Student: The target is a SpoIIAA-like protein from Pontibacter, with this sequence: MVYFYSDYLQMEYYSAQRVLISQWYASCNSLQYRNALIKFLRLTRDLGIKYAVNDQRLLPSLSEDDLNWTLDVYLRSFCEAPLQRFAIVNPFDAEASRQTKSILHNKHHQVPFETHIFEDLTSAYDWLLNGNAK

The starting design is a 64-residue minibinder: DDEQFERLVKVAEELIEELERLRPPREAIEVLKKMLKGLKNPKDLKKFIRFLYRIFFALRARNQ

The predicted pose of the binder on its target:
Amino acid sequence: MVYFYSDYLQMEYYSAQRVLISQWYASCNSLQYRNALIKFLRLTRDLGIKYAVNDQRLLPSLSEDDLNWTLDVYLRSFCEAPLQRFAIVNPFDAEASRQTKSILHNKHHQVPFETHIFEDLTSAYDWLLNGNAK
Amino acid sequence: DDEQFERLVKVAEELIEELERLRPPREAIEVLKKMLKGLKNPKDLKKFIRFLYRIFFALRARNQ
């Protein structure tokens, strides 16, 4: 079922696989970015989502303000999500990739569930099924 | 814009390569490649990427 559809992001839940897929397509403004992340959290809570993939291959680098908001505000709530495994498919953009790693390896909030960055969907989904990060 | 279109094509091509590694019928891969070549706008390409995700999960369920 598609829970969010826009020009920049789609969120679809595959109920048979019990995985939420977020596919980023393009840049968006700060309000759209922040609302999308908040909506992701609401979906995880409302549906009891344990497994999610963020396909960030087309996500551009964040502004400094949005990066700081992600680190200082969003991550506290992200840590409270009911997730067990959260996979990211790495951005093509080198700066976006560095920001993603910085967010996941932050020193202020220890994420209580498993997170990992992959280069393709196959590796991410294998990990969601088996728990082995190769 | 044209840059967005090209980036979406790149994602679709990578997904088709992932599907190919799951050893579907070879004819199915050729059909998918032809469908991709025929797409001319970002909206249809986004729909095609959703379709590729659905094929991916169907093939993964078959191979479990």
């Amino acid at each position: 079922m598609v829970y969010f559809y826009s020009d920049y992001l789609q969120m679809e839940y595959y109920s048979a696989q019990r995985v939420l897929i977020s596919q980023w397509y393009a840049s968006c403004n700060s309000l759209q970015y922040r609302n999308a992340l908040i909506k992701f959290l609401r979906l995880t809570r409302d549906l009891g989502i344990k497994y999610a993939v963020n396909d960030q291959r087309l996500l551009p680098s964040l502004s400094e303000d949005d990066l700081n908001w992600t680190l200082d505000v969003y991550l506290r709530s992200f840590c409270e999500a009911p997730l067990q495994r959260f996979a990211i498919v790495n951005p093509f953009d080198a700066e976006a990739s560095r920001q993603t790693k910085s967010i996941l390896h932050n020193k202020h909030h220890q994420v209580p569930f498993e997170t990992h960055i992959f280069e393709d969907l196959t590796s991410a989904y294998d990990w969601l099924l088996n728990g082995n990060a190769k | 814009d044209d840059e967005q279109f090209e980036r979406l094509v790149k994602v679709a091509e990578e997904l088709i390569e992932e599907l190919e590694r799951l050893r579907p019928p070879r004819e199915a891969i050729e059909v998918l490649k032809k469908m991709l070549k025929g797409l001319k706008n970002p909206k249809d390409l986004k729909k095609f990427i959703r379709f590729l995700y659905r094929i991916f999960f169907a093939l993964r369920a078959r191979n479990q």

What is the site like?

Tutor: It spans strands, loops and a helix, mixing aromatic and aliphatic side chains with charged ones. All structures and binding effects here are computed, not measured.

Student: How would you characterise the impact of E18M+F56M on the bound state?

Tutor: It is predicted to be greatly destabilised. Binder E18 forms a salt bridge with target R57 and hydrogen bonds with L121 and T122, while binder F56 rests against target L121, T122 and Y125. The variant cannot be placed reliably, and neither substitution can be blamed alone.

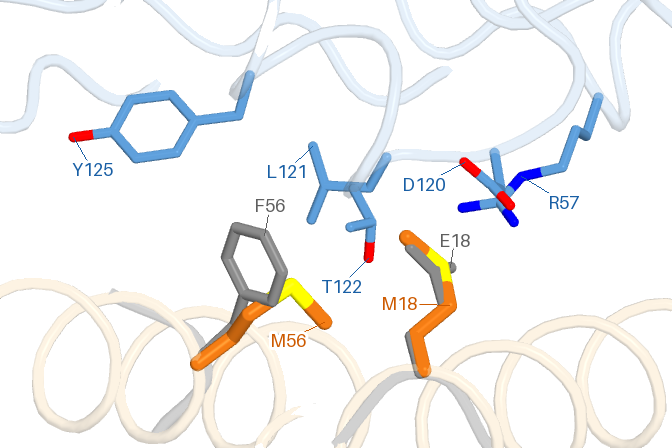
E18M+F56M is overlaid on the earlier pose near target R57, T122 and Y125, with old side chains gray, new ones orange and target residues blue. Throughout, dashed lines are the polar contacts of just the one model drawn; some don't hold up in repeat predictions, and the text doesn't count them.

Student: Is R60Q likely to hurt the interaction?

Tutor: Yes, it is predicted to. Binder R60 lies against target Y125 and pairs with D126. The variant's pose is uncertain, but neutral glutamine cannot keep that salt bridge, which may explain the loss.

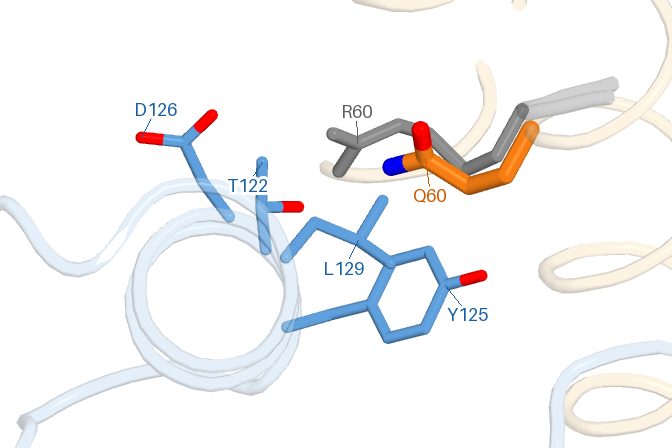
R60Q is shown with target Y125 and D126.

Student: Should I expect E14R+E18M to leave binding intact, or change it?

Tutor: Expect a large change for the worse. Both binder glutamates pair with target R57. No dependable pose emerges, but removing both acids and adding a positive charge plausibly turns attraction into repulsion.

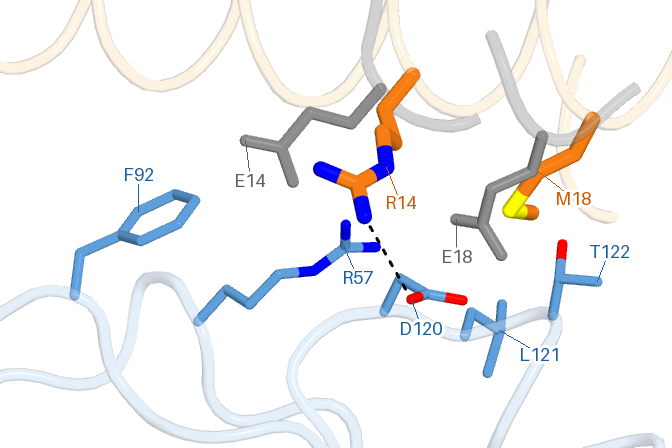
E14R+E18M is shown with target R57, F92 and T122.

Student: Predict the outcome of R7N on complex formation.

Tutor: It is predicted to be favoured, making this the best design so far. Binder R7 touches target L58, whereas N7 touches both L58 and F92. A shorter, neutral side chain may sit more comfortably beside this hydrophobic pair.

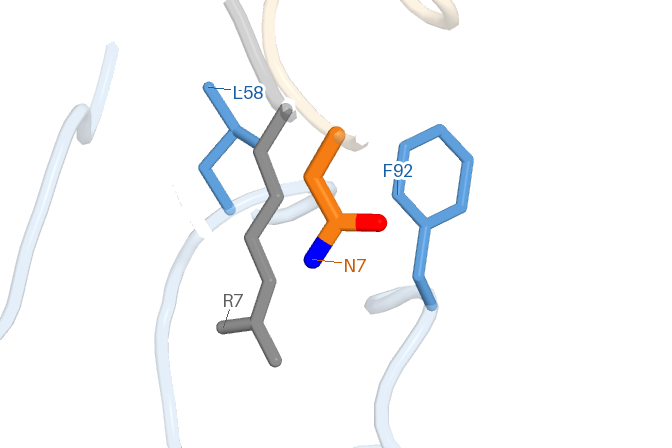
R7N is shown with target L58 and F92.

Student: Building on that, is the R21K+R50F+F57Y variant the better binder?

Tutor: No, it is predicted to be far worse. Binder position 21 loses its salt bridge to target D120, position 50 its hydrogen bond to target Q10, and position 57 its contact with target Q17. Phenylalanine cannot replace arginine's hydrogen bonding, but each substitution's share is unknown.

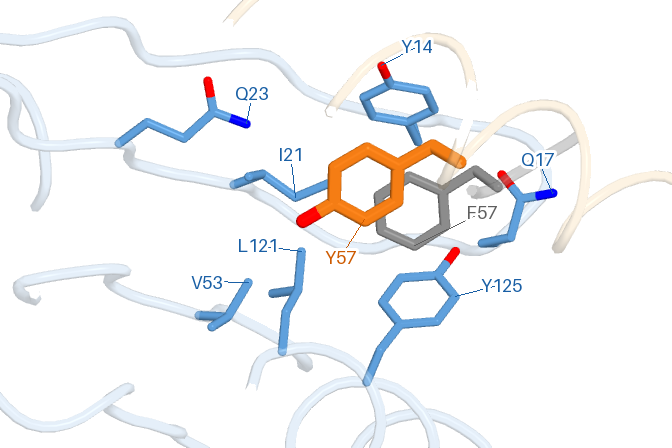
F57Y is shown with target Y14, Q17, I21 and Y125.

Student: How does L45A+K46R affect the bound state?

Tutor: It is predicted to be stabilised, and both substitutions carry forward. Binder position 45 has no stable target contact either way. Binder R46 stays against target Y25 and lies along D7, whose backbone the lysine hydrogen bonded. Binder L8 and I49 gain contacts with target Y25 and Q23 respectively, so broader packing may be responsible.

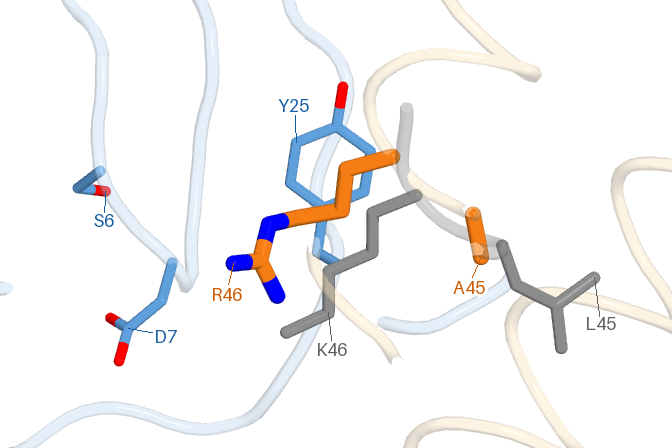
L45A+K46R is shown with target S6, D7 and Y25.

Student: Would R50Y+R60K hurt the interaction?

Tutor: Yes, the predicted harm is large. In the best design so far, binder R50 touches target Q10, and binder R60 engages target Y125 and D126. The variant has no trustworthy pose. Lysine keeps the charge, so arginine's reach at 60 may matter, or tyrosine may fit poorly at 50.

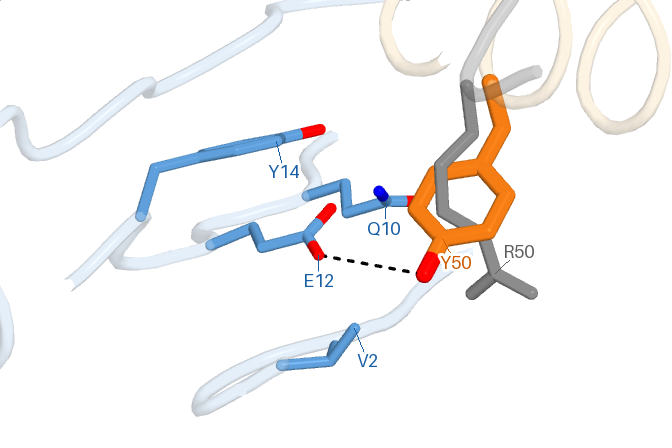
R50Y is shown with target Q10, E12 and Y14.

Student: Does R21F leave binding intact?

Tutor: No, expect it to worsen. Binder R21 only grazes target D120 in this design, and F21 makes no lasting contact. An aromatic ring may suit that acidic neighbour less well, though so faint a contact explains little.

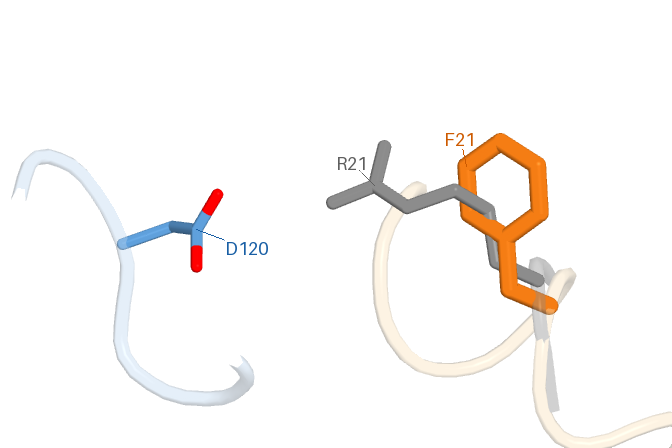
R21F is shown with target D120.

Student: What is predicted for complex formation with K10R+I55T?

Tutor: It is predicted to be favoured, and both are kept. Binder position 10 rests on target F92 before and after, while binder position 55 makes no regular contact. Binder R50 regains a hydrogen bond to target Q10 that was lost with L45A+K46R, but the contacts do not reveal which substitution helps.

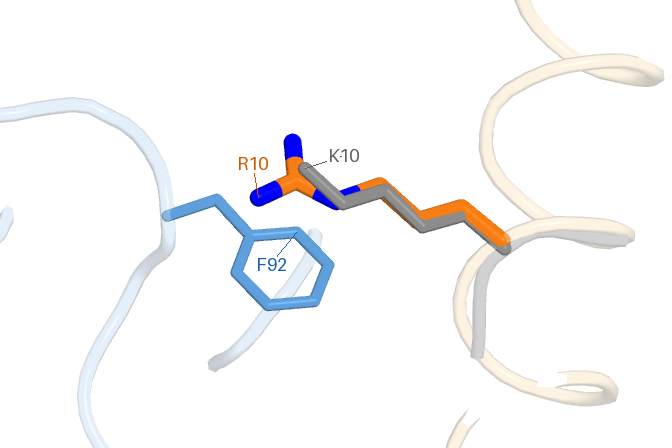
K10R is shown with target F92.

Student: Is L8Q+E18D+Q64D predicted to be the better binder?

Tutor: Yes, predicted better, and it becomes the best design so far. Binder Q8 still touches target L58 and now hydrogen bonds to the Y25 backbone, which leucine's side chain cannot do. Binder D64 gains a hydrogen bond to target Y125. The shorter binder D18 loses the salt bridge to target R57 but keeps hydrogen bonds to T122. The new polar contacts may outweigh that loss.

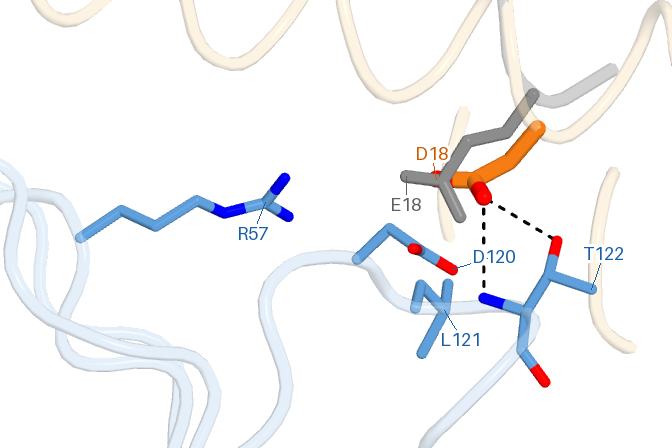
E18D is shown with target R57, D120, L121 and T122.

Student: What impact does V11I have on the bound state?

Tutor: It is predicted to be strongly destabilised. Binder V11 nestles among target R57, L58 and F92. Isoleucine loses the F92 contact, and the contacts of binder N7 and Q8 shift too. The space seems too tight for even one more carbon.

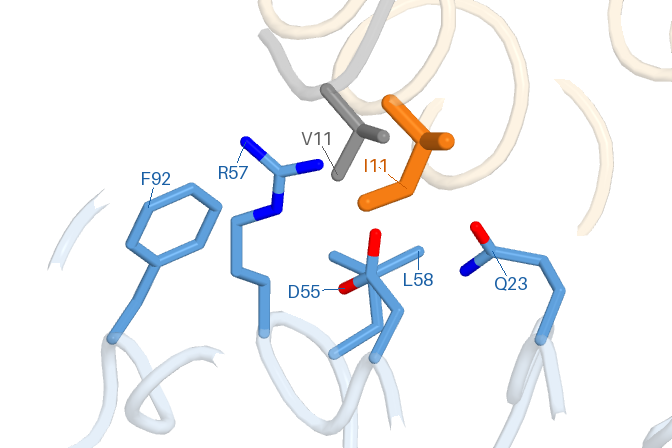
V11I is shown with target R57, L58 and F92.

Student: Is A28K+F48L+Y53V likely to hurt the interaction?

Tutor: No, it is predicted to stay about the same, so these are not kept. Binder positions 28 and 48 have no persistent target contacts. Binder Y53 lies against target I21, D55 and L121 and hydrogen bonds to D55, whereas valine merely brushes the surface. The contacts do not explain why this costs so little.

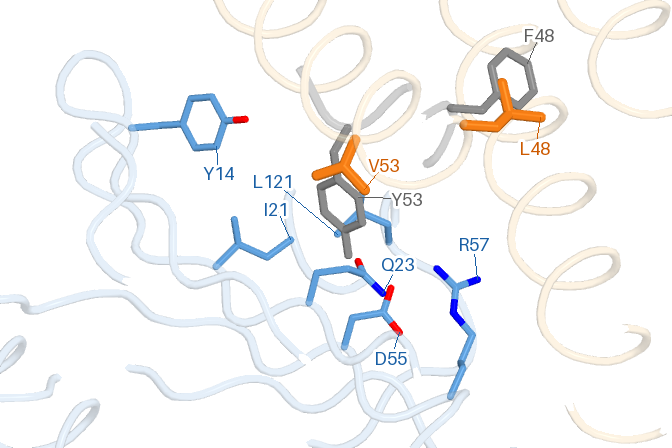
F48L+Y53V is shown with target I21, Q23, D55 and L121.

Student: Should I expect K43R to change binding?

Tutor: Expect it to stay intact. Neither side chain holds a contact with the target, consistent with an unimportant exchange of positive residues. The binder keeps K43.

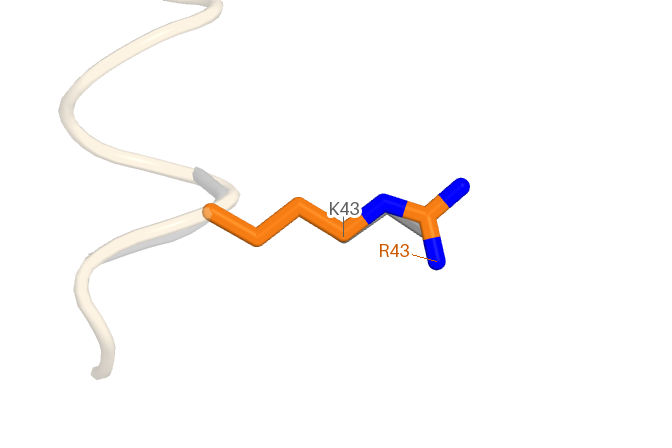
K43R is shown with no target residue near enough to draw.

Student: Predict the effect of K47E on complex formation.

Tutor: It is predicted to be essentially unaffected, so the substitution is not kept. Binder E47 gains a hydrogen bond to target Y5, where lysine had no stable contact, while binder D64 loses its bond to target Y125.

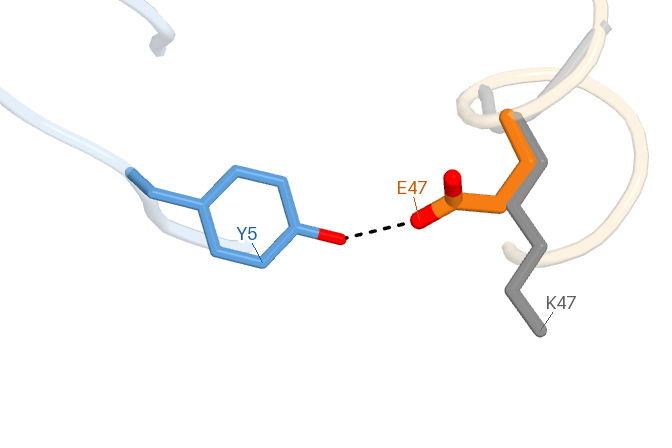
K47E is shown with target Y5.

Student: Is the D1M+K47E variant the better binder?

Tutor: No, predicted comparable, and neither is kept. Binder position 1 makes no lasting contact either way. Binder E47 and R50 both hydrogen bond to target Y5, suggesting that extra bonds there add little.

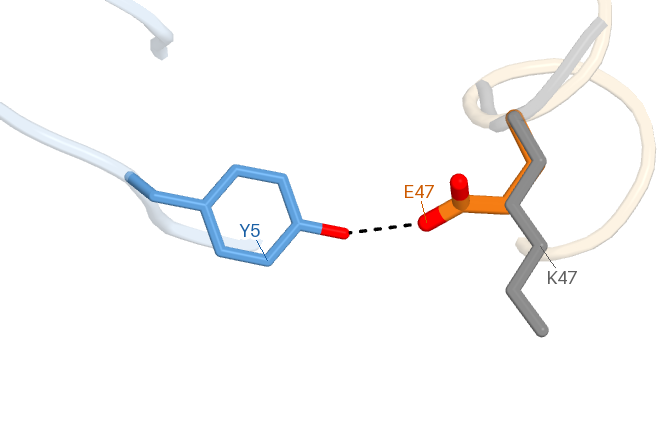
K47E, from this pair, is shown with target Y5.

Student: How would you characterise the bound state with V11T+R46Q+F57W?

Tutor: It is predicted to be greatly destabilised. Polar binder T11 only skims target R57, L58 and F92, where valine packs. Binder Q46 lacks the salt bridge that R46 makes with target D7 in the best design so far. The bulkier binder W57 trades target Q17 and V19 for V53 and L121. Any of these could contribute.

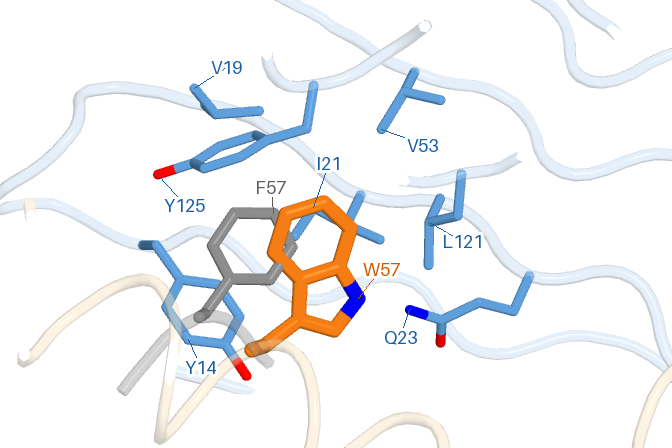
F57W is shown with target Y14, I21, V53, L121 and Y125.

Student: Which design is best overall?

Tutor: The one carrying R7N+L8Q+K10R+E18D+L45A+K46R+I55T+Q64D. It is predicted to bind far better than the start, with a confidently modelled interface: DDEQFENQVRVAEELIEDLERLRPPREAIEVLKKMLKGLKNPKDARKFIRFLYRTFFALRARND

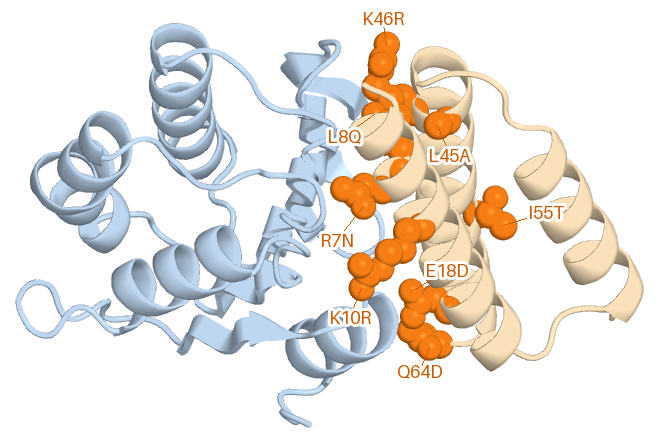
The final complex is shown with the target pale blue, the binder pale orange and side chains that differ from the start as orange spheres.

Student: What does this target want from a binder?

Tutor: On binder helix 1, the predictions favour valine at 11 against target R57, L58 and F92, with asparagine rather than arginine nearby at 7. The favoured design has an acid at 14 for target R57, an acid at 18 to hydrogen bond with target T122, and arginine at 21 for target D120.

On helix 3, it sets binder F56 and F57 against the hydrophobic surface around target I21, L121 and Y125, while binder R46, R54 and R60 pair with target D7, E12 and D126 respectively. Support for the phenylalanines and R46 comes only from contacts and combined substitutions, and binder R54 is never varied. Binder positions 43 and 47 appear tolerant, as does 53 in the one combination tried.

The predictions argue against enlarging binder V11 to isoleucine, replacing its R21 or R60 with uncharged residues, or removing the acids at 14 and 18 together.